Substitutions in a minibinder against a MoaD/ThiS family protein

The target was a MoaD/ThiS family protein from a Nitrososphaeria archaeon.

Target sequence: MAKIKVLVTAALSTYMNGDKEVLIEAQTVRDLIEKLVAKYGKNLASRLLDENGRLRRFINIYVNDRNIRVDETDVELRDGDQVLILPAVSGGVILSSFLS

Starting binder sequence: PSERVRRFYRRLLRLERRAGPRRRDYFRQLREIPEGVAASPSGEATAEALEQVRLLAKMAKSRPSPETLAAMFLDVFNGSGRFSDEELERLLAQ

Folding the sequences together gives this model.
């Protein structure tokens, strides 16, 4: 398992007890998301995942400097990788964060 | 959106088009941030946008620096006139 630095901004840290940086051991992007949800609970889950448990389309994920498509969550992670999870700043994403 | 915002989008789009595969994602994300703020303007949306710009710039080790790039975005959103159009063009073309 790789030690991964996860970086977020205020839009998500609100649901992560204020954490903007956290270390998670994970093998894939999918595994990383599952572990984040397990750590922070349903409030983070509702922001990241739809009703079918799939990553919401307005969530942008970067492994280092590469944007990962929503269908690429099986991408393997390596020790020391940095993963950014950023909601799109579009009106829908930011508005959804405010209204939930 | 204002003509200044449109010019800024066009500059970011040019950078995206010229970039190699890895940097293209970075410039595409930078281009999409102003569009999102323009679609739903608010103080919170602007603050989030600036935080994302700083983080992306830091991760990409971009030029301009994270601080300069965030200042450019803020100036474009607020119209403060801190950067001329010529400065924006020159700094973003690096």

All structures and binding outcomes described here were predicted by a model, and none was measured.

The first variant changed binder Glu51 to Arg. In helix 3, the glutamate had rested on target Thr9, hydrogen bonded to the Ala10 backbone and formed a salt bridge with Lys20. The result was a large predicted loss, so the starting design remained the parent, the design on which further substitutions were made. No reliable complex emerged. Arginine probably gave up the hydrogen bond while putting a positive charge beside the target's lysine.

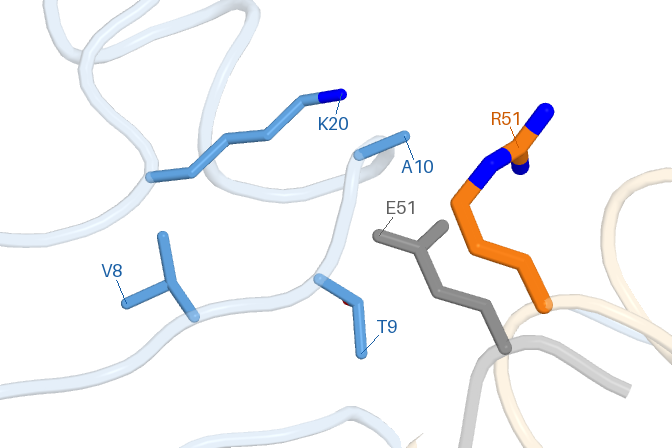
Binder Glu51 to Arg, with the old side chain in gray, the new one in orange, and target Val8, Thr9, Ala10 and Lys20 in blue. Dashes in these pictures mark polar contacts in a single prediction; the text counts only contacts that most of the models share.

In helix 2, binder Gln29, which lay against target Tyr62 and hydrogen bonded to it, was changed to Arg. This variant outperformed the parent in silico and replaced it. Arginine kept the same interactions with the tyrosine. Elsewhere, binder Gly36 gained backbone hydrogen bonds with target Gly91 and Gly92, and binder Glu44 met target Ile94, while binder Asp25 stopped packing against target Asn67 and binder Glu48 lost its bond to target Ala10. The benefit may therefore have been indirect.

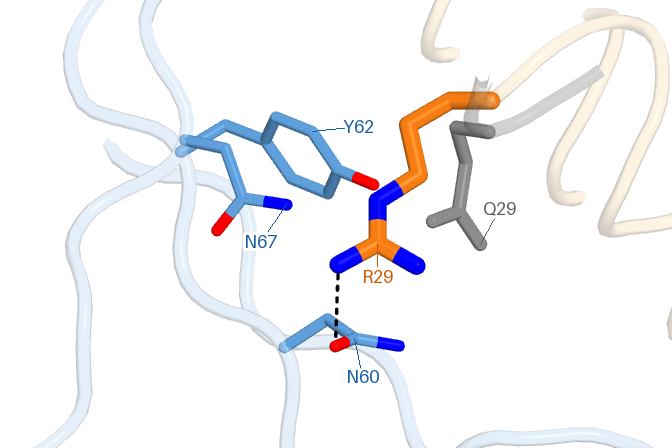
Binder Gln29 to Arg, near target Asn60, Tyr62 and Asn67.

Next came Glu48 to Ala in binder helix 3. The glutamate had hydrogen bonded to target Thr9 and the Ala11 backbone, and had touched Ala11 and Ile94. The predicted effect was strongly negative, and the binder could not be placed with confidence. Alanine likely lacked both the reach and the hydrogen bond acceptors that this site called for.

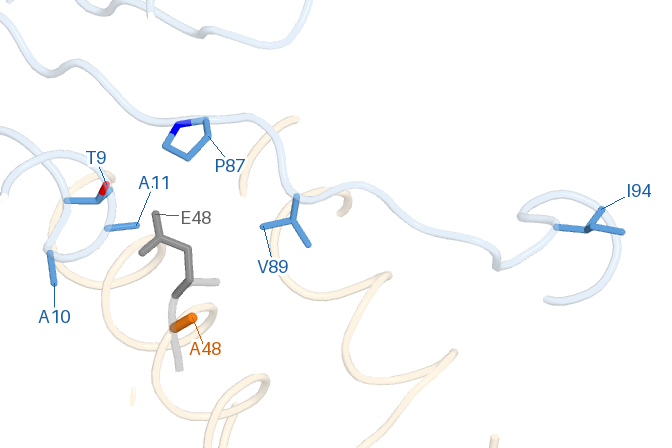
Binder Glu48 to Ala, with target residues including Thr9, Ala10, Ala11 and Ile94.

One variant combined binder Arg29 to Gln, Pro34 to Val, Met59 to Leu and Leu74 to Asp. Arg29 had engaged target Tyr62, and Met59 in helix 3 had covered target Asn64, Gln82 and Leu84. Pro34 in helix 2 and Leu74 in helix 4 had no lasting target contact. The modelled interaction got stronger, and all four substitutions were carried forward.

The binder shifted on the target. Its restored Gln29 still held Tyr62, Leu59 touched Asn64 and Leu84, and Val34 and Asp74 made no steady contact. Binder Pro1, Asp25 and Ile33 gained packing against target Phe98, Asn67 and Val89 respectively, while the recently acquired contacts of binder Gly36 and Glu44 disappeared. Leucine may have fitted well against target Leu84, but no single substitution could be credited.

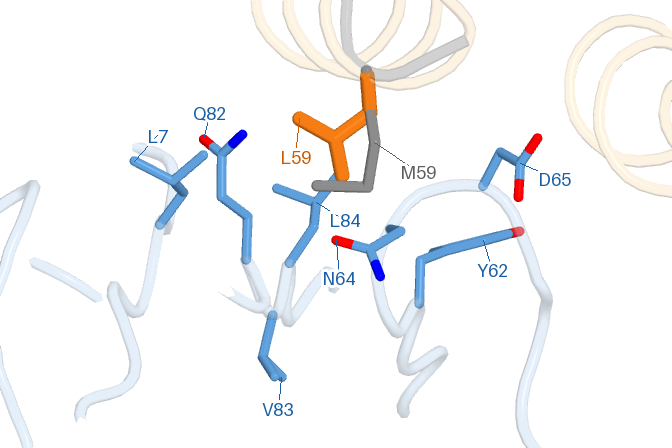
Binder Met59 to Leu, with target residues including Asn64, Gln82 and Leu84.

On that parent, Pro1 to Arg, Asp25 to Thr, Ile33 to Trp and Leu59 to Ser were made together. The N-terminal proline had touched target Phe98. In helix 2, Asp25 had contacted target Asn67 and bonded to its backbone, and Ile33 had met target Val89. Leu59 had sat against target Asn64 and Leu84. The set was computed to be highly unfavorable, with no dependable binding geometry. Disturbing several nonpolar contacts at once was a plausible cause.

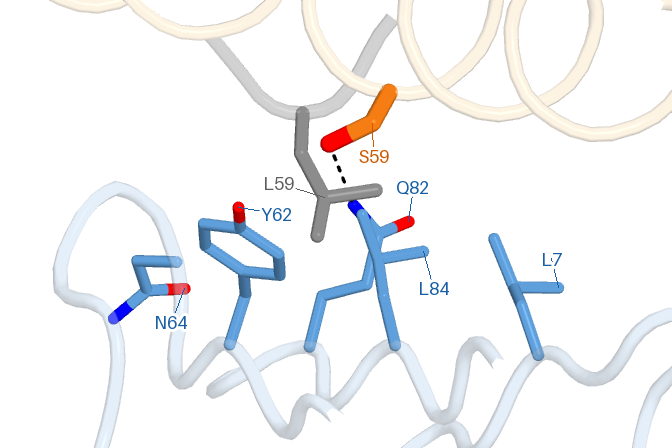
Binder Leu59 to Ser, near target Leu7, Tyr62, Asn64, Gln82 and Leu84.

Another variant carried binder Tyr9 to His, Gln29 to Glu, Gly36 to Ala and Ala45 to Leu. Tyr9 in helix 1 had grazed target Leu99, Gln29 had bonded to target Tyr62, and Gly36 in helix 2 had brushed target Val89 and Ser90. Ala45 in helix 3 had no consistent partner. This variant badly underperformed the parent in silico and gave no trustworthy complex. The new charge beside Tyr62 was one suspect, though the four effects could not be separated here.

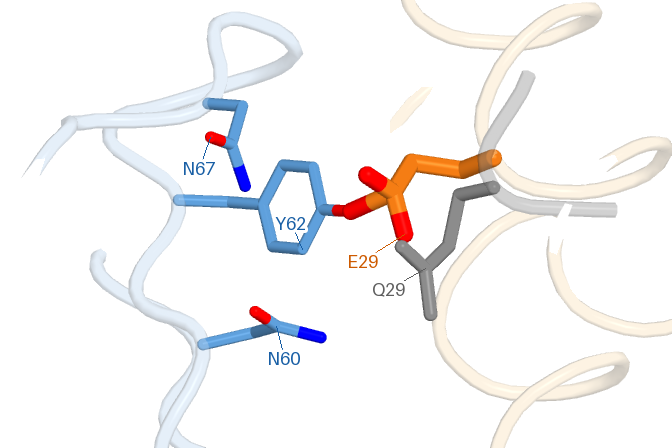
Binder Gln29 to Glu, near target Asn60, Tyr62 and Asn67.

Binder Arg6 to His, Ala39 to Tyr, Glu48 to Gly and Leu59 to Ser followed. Arg6 in helix 1 had lightly touched target Phe98 and Ser100, while Ala39 in helix 2 had no steady contact. Glu48 had hydrogen bonded to target Thr9, Ala10 and Ala11, and Leu59 had met target Asn64 and Leu84. The predicted loss was large, and the binder's position became uncertain. Given the earlier alanine result, removing the Glu48 side chain could have been enough.

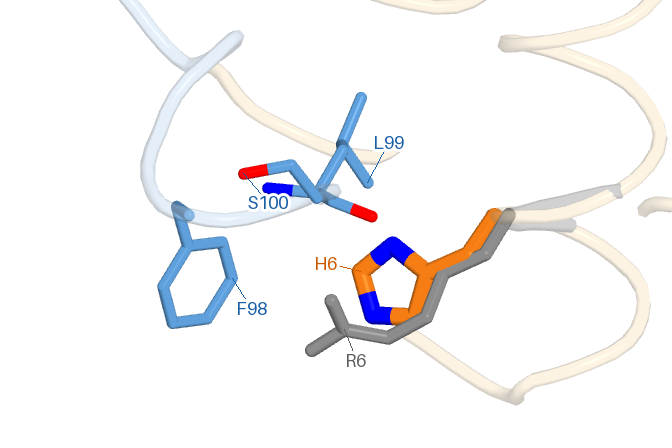
Binder Arg6 to His, overlaid on the parent's pose near target Phe98, Leu99 and Ser100.

Binder Leu55 to Tyr altered a helix 3 residue that had leaned on target Leu84. The modelled interaction got much weaker. No convincing pose was available to inspect, but a rigid ring with a polar hydroxyl was probably a poor fit for a nonpolar space that accommodated leucine.

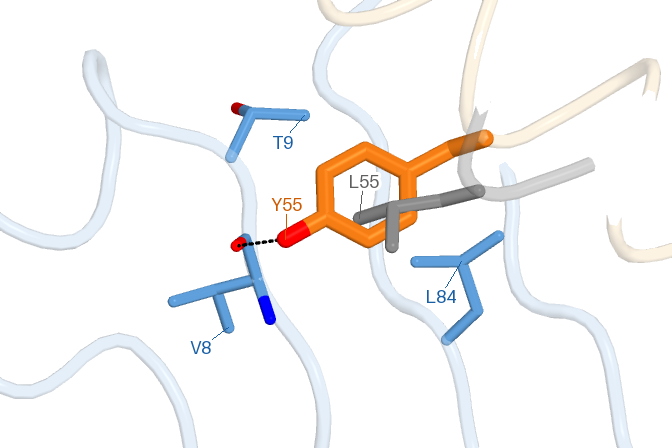
Binder Leu55 to Tyr, near target Val8, Thr9 and Leu84.

The next set was binder Arg28 to Ile, Ala38 to Val, Gln52 to Glu and Leu59 to Met. In helix 2, Arg28 had just reached target Asn67 and Ala38 had no stable contact. In helix 3, Gln52 had lain on target Leu86 and bonded to the Pro87 backbone, while Leu59 had touched target Asn64 and Leu84. The predicted effect was sharply negative, with no reliable complex. Methionine had been tolerated at position 59 earlier, so suspicion fell more on Glu52, whose carboxylate cannot donate a hydrogen bond to a backbone carbonyl.

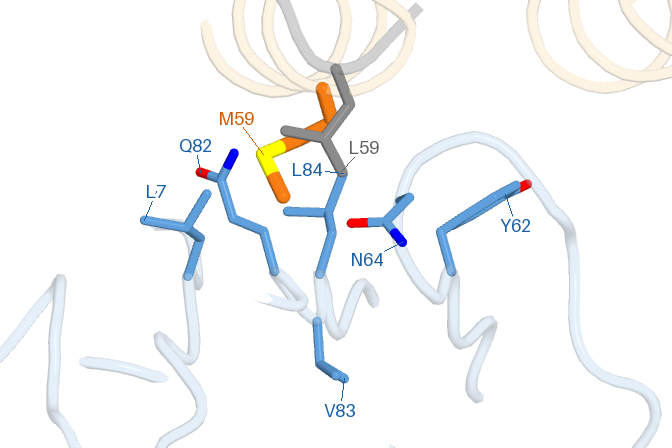
Binder Leu59 to Met, overlaid on the parent's pose with target residues including Asn64, Gln82 and Leu84.

Binder Gln29 to Glu was then tried alone, replacing the amide that had contacted and hydrogen bonded to target Tyr62. It was computed to be very unfavorable, and the binder found no well-defined placement. Because the two side chains are nearly the same shape, the negative charge or the missing hydrogen bond donor was the likely cause. Glutamine and arginine, both tolerated here, can each donate.

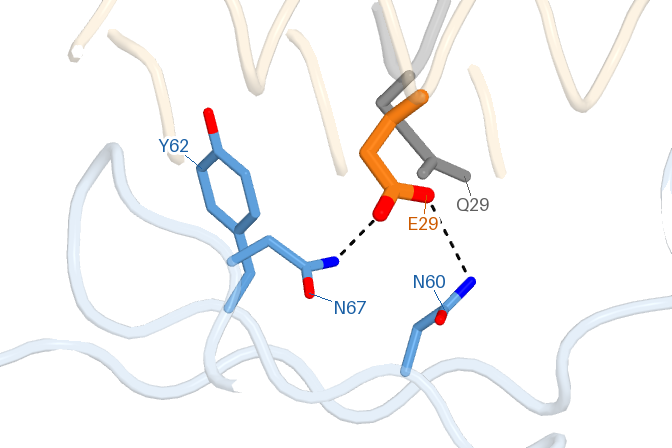
The binder's Gln29 to Glu substitution beside target Asn60, Tyr62 and Asn67.

Binder Glu48 to Met replaced the carboxylate that had bonded to target Thr9 and the backbone of Ala10 and Ala11. A large predicted loss followed. Methionine rested on target Val89 instead, and binder Glu51 lost its salt bridge to target Lys20. New contacts, including a salt bridge from binder Lys58 to target Glu21, did not compensate. Taken with the alanine variant, this suggested that position 48 needed its polar end, and that length alone was insufficient.

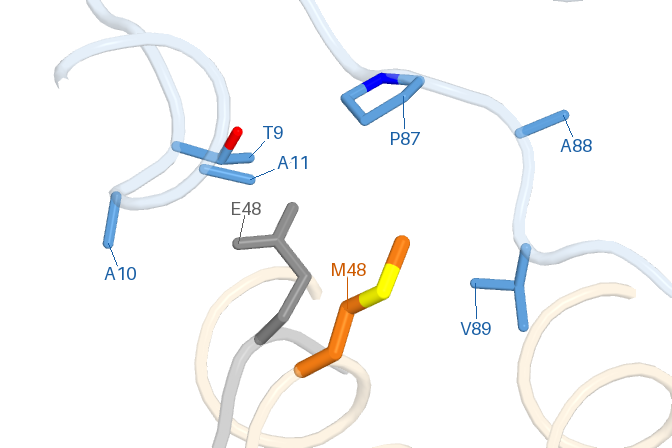
Binder Glu48 to Met, with target residues including Thr9, Ala10, Ala11 and Val89.

In helix 3, binder Leu56, nestled among target Tyr62, Leu84 and Leu86, was changed to Trp. The variant underperformed in silico by a wide margin. Tryptophan kept only the Tyr62 contact, binder Gln29 lost its hydrogen bond to that tyrosine, and binder Asp25 came away from target Asn67. The bulky indole apparently could not settle against the leucines and disturbed neighboring helix 2.

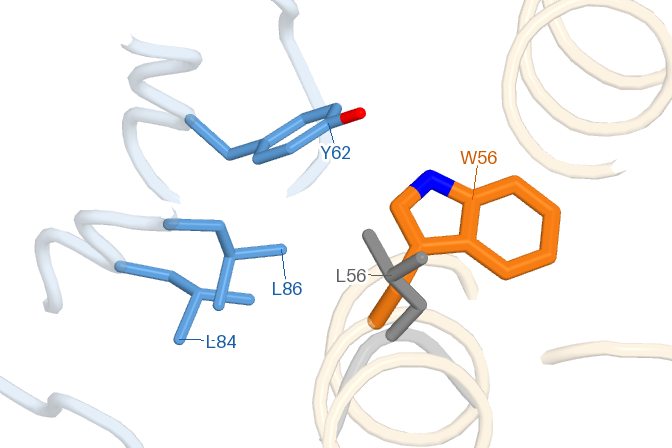
Binder Leu56 to Trp, near target Tyr62, Leu84 and Leu86.

Binder Pro1 to Gly, Gln29 to Tyr, Glu48 to Gln and Glu51 to Arg came as a group. Pro1 had touched target Phe98, Gln29 had held target Tyr62, and the glutamates had engaged the target from Thr9 to Ala11, with Glu51 also paired to target Lys20. The modelled interaction became far weaker, leaving no credible pose. Arg51 had already been damaging alone, and neutralizing Glu48 may have added to the problem.

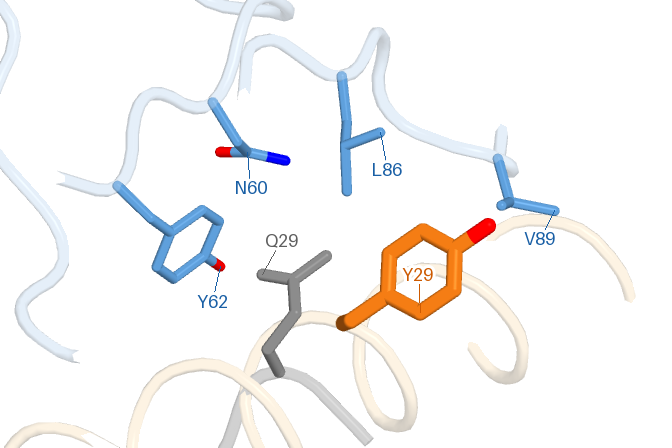
Binder Gln29 to Tyr, overlaid on the parent's pose near target Asn60, Tyr62, Leu86 and Val89.

Binder Ala39 to Arg lengthened a helix 2 side chain that had made no persistent target contact. It gave a predicted gain and became the new parent. Arginine lay against target Leu95, and binder Asp25 traded its hydrogen bond to the target's Asn67 backbone for one from its own backbone to target Tyr62. The long aliphatic stem of arginine probably supplied nonpolar contact beyond alanine's reach.

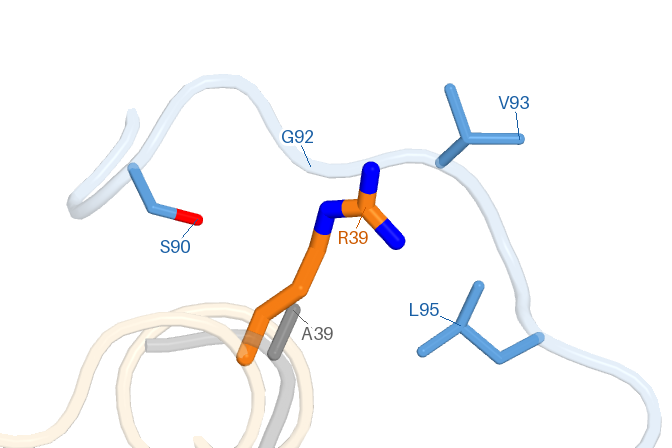
Binder Ala39 to Arg, near target Ser90, Gly92, Val93 and Leu95.

With Arg39 in place, binder Gln29 to Tyr, Glu35 to Gln, Leu55 to Ile and Leu59 to Lys were combined. Gln29 had contacted target Asn60 and Tyr62, and Glu35 in helix 2 had touched target Ile94. Both leucines had met target Leu84, with Leu59 also on target Asn64. The combination was computed to be strongly unfavorable and could not be positioned reliably. A charge beside Leu84 or a bulky ring beside Tyr62 might have been responsible, but neither was tested alone.

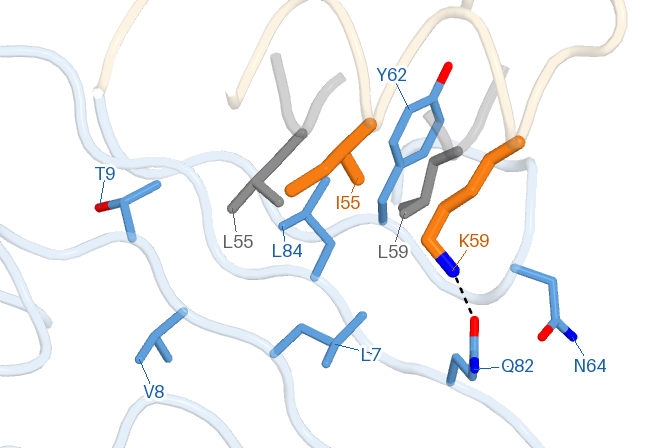
Binder Leu59 to Lys and Leu55 to Ile, with target residues including Leu7, Asn64, Gln82 and Leu84.

Binder Gln52 to Met replaced the residue that had lain across target Leu86 and hydrogen bonded to the Pro87 backbone. The predicted effect was large and negative. Methionine gave up those interactions and touched target Val89, while binder Arg28 gained a hydrogen bond to target Asn67 and binder Glu48 packed against target Thr9. The amide's bond to the backbone seemed important, consistent with the earlier variant containing Glu52.

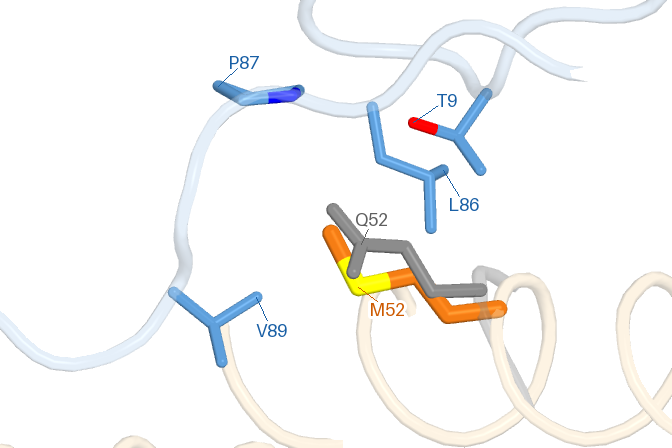
Binder Gln52 to Met, near target Thr9, Leu86, Pro87 and Val89.

Binder Gly36 to Ala added a methyl group where glycine had only skimmed target Val89 and Ser90. The variant underperformed the parent in silico, though less severely than the other rejected variants. Alanine packed against Val89, but binder Ile33 lost its own contact there. Binder Asp25 returned from target Tyr62 to the Asn67 backbone, and binder Leu59 reached target Gln82. The methyl may have displaced a more useful isoleucine contact.

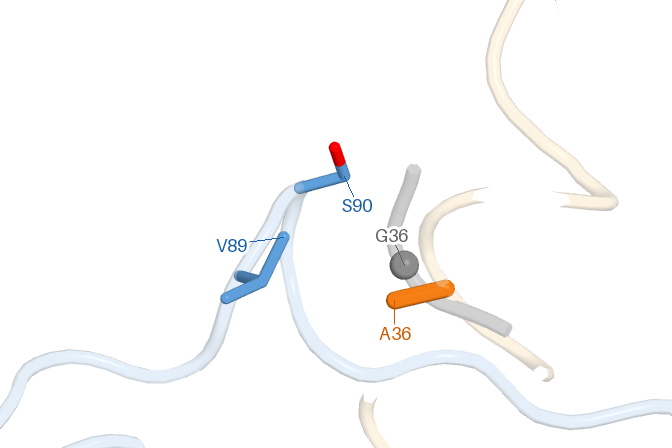
Binder Gly36 to Ala, near target Val89 and Ser90.

The best design overall was the Ala39 to Arg variant, which also carried Pro34 to Val, Met59 to Leu and Leu74 to Asp. It showed a large predicted gain over the start, and its interface was modelled with confidence.

Final binder sequence: PSERVRRFYRRLLRLERRAGPRRRDYFRQLREIVEGVARSPSGEATAEALEQVRLLAKLAKSRPSPETLAAMFDDVFNGSGRFSDEELERLLAQ

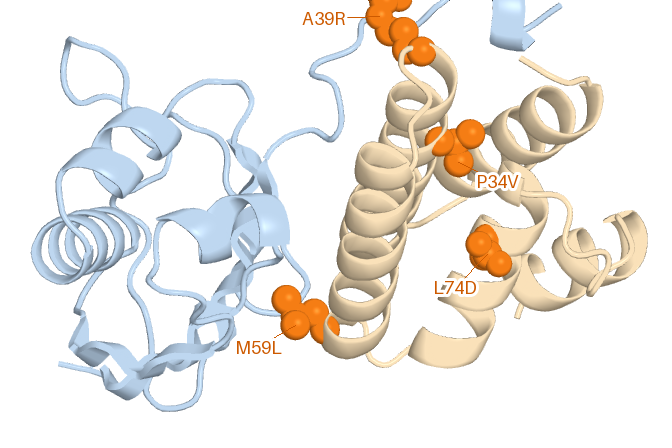
The whole final complex, with the target in pale blue, the binder in pale orange and side chains that differ from the start as orange spheres.

For this target, the predictions favored an interface carried mainly by binder helix 3. Its polar part called for Glu48 and Glu51 facing target Thr9 to Ala11 and Lys20, and for Gln52 donating a hydrogen bond to the target's Pro87 backbone. Its nonpolar part was best served by leucines at 55, 56 and 59 over target Tyr62, Leu84 and Leu86, although Leu59 was never tested in isolation. On helix 2, the predictions favored a flexible donor such as Gln or Arg at 29 beside target Tyr62, glycine at 36, and arginine at 39 reaching target Leu95. Binder Pro1, Tyr9 and Ala38 also met target Phe98 in the final model, but their individual value was not established.

The predictions disfavored removing the acid at binder position 48, reversing the charge at 51, placing an acid at 29, losing the amide at 52, and putting large aromatic rings at 55 or 56. Picking up a nearby nonpolar contact did not make up for lost hydrogen bonds to the target's backbone.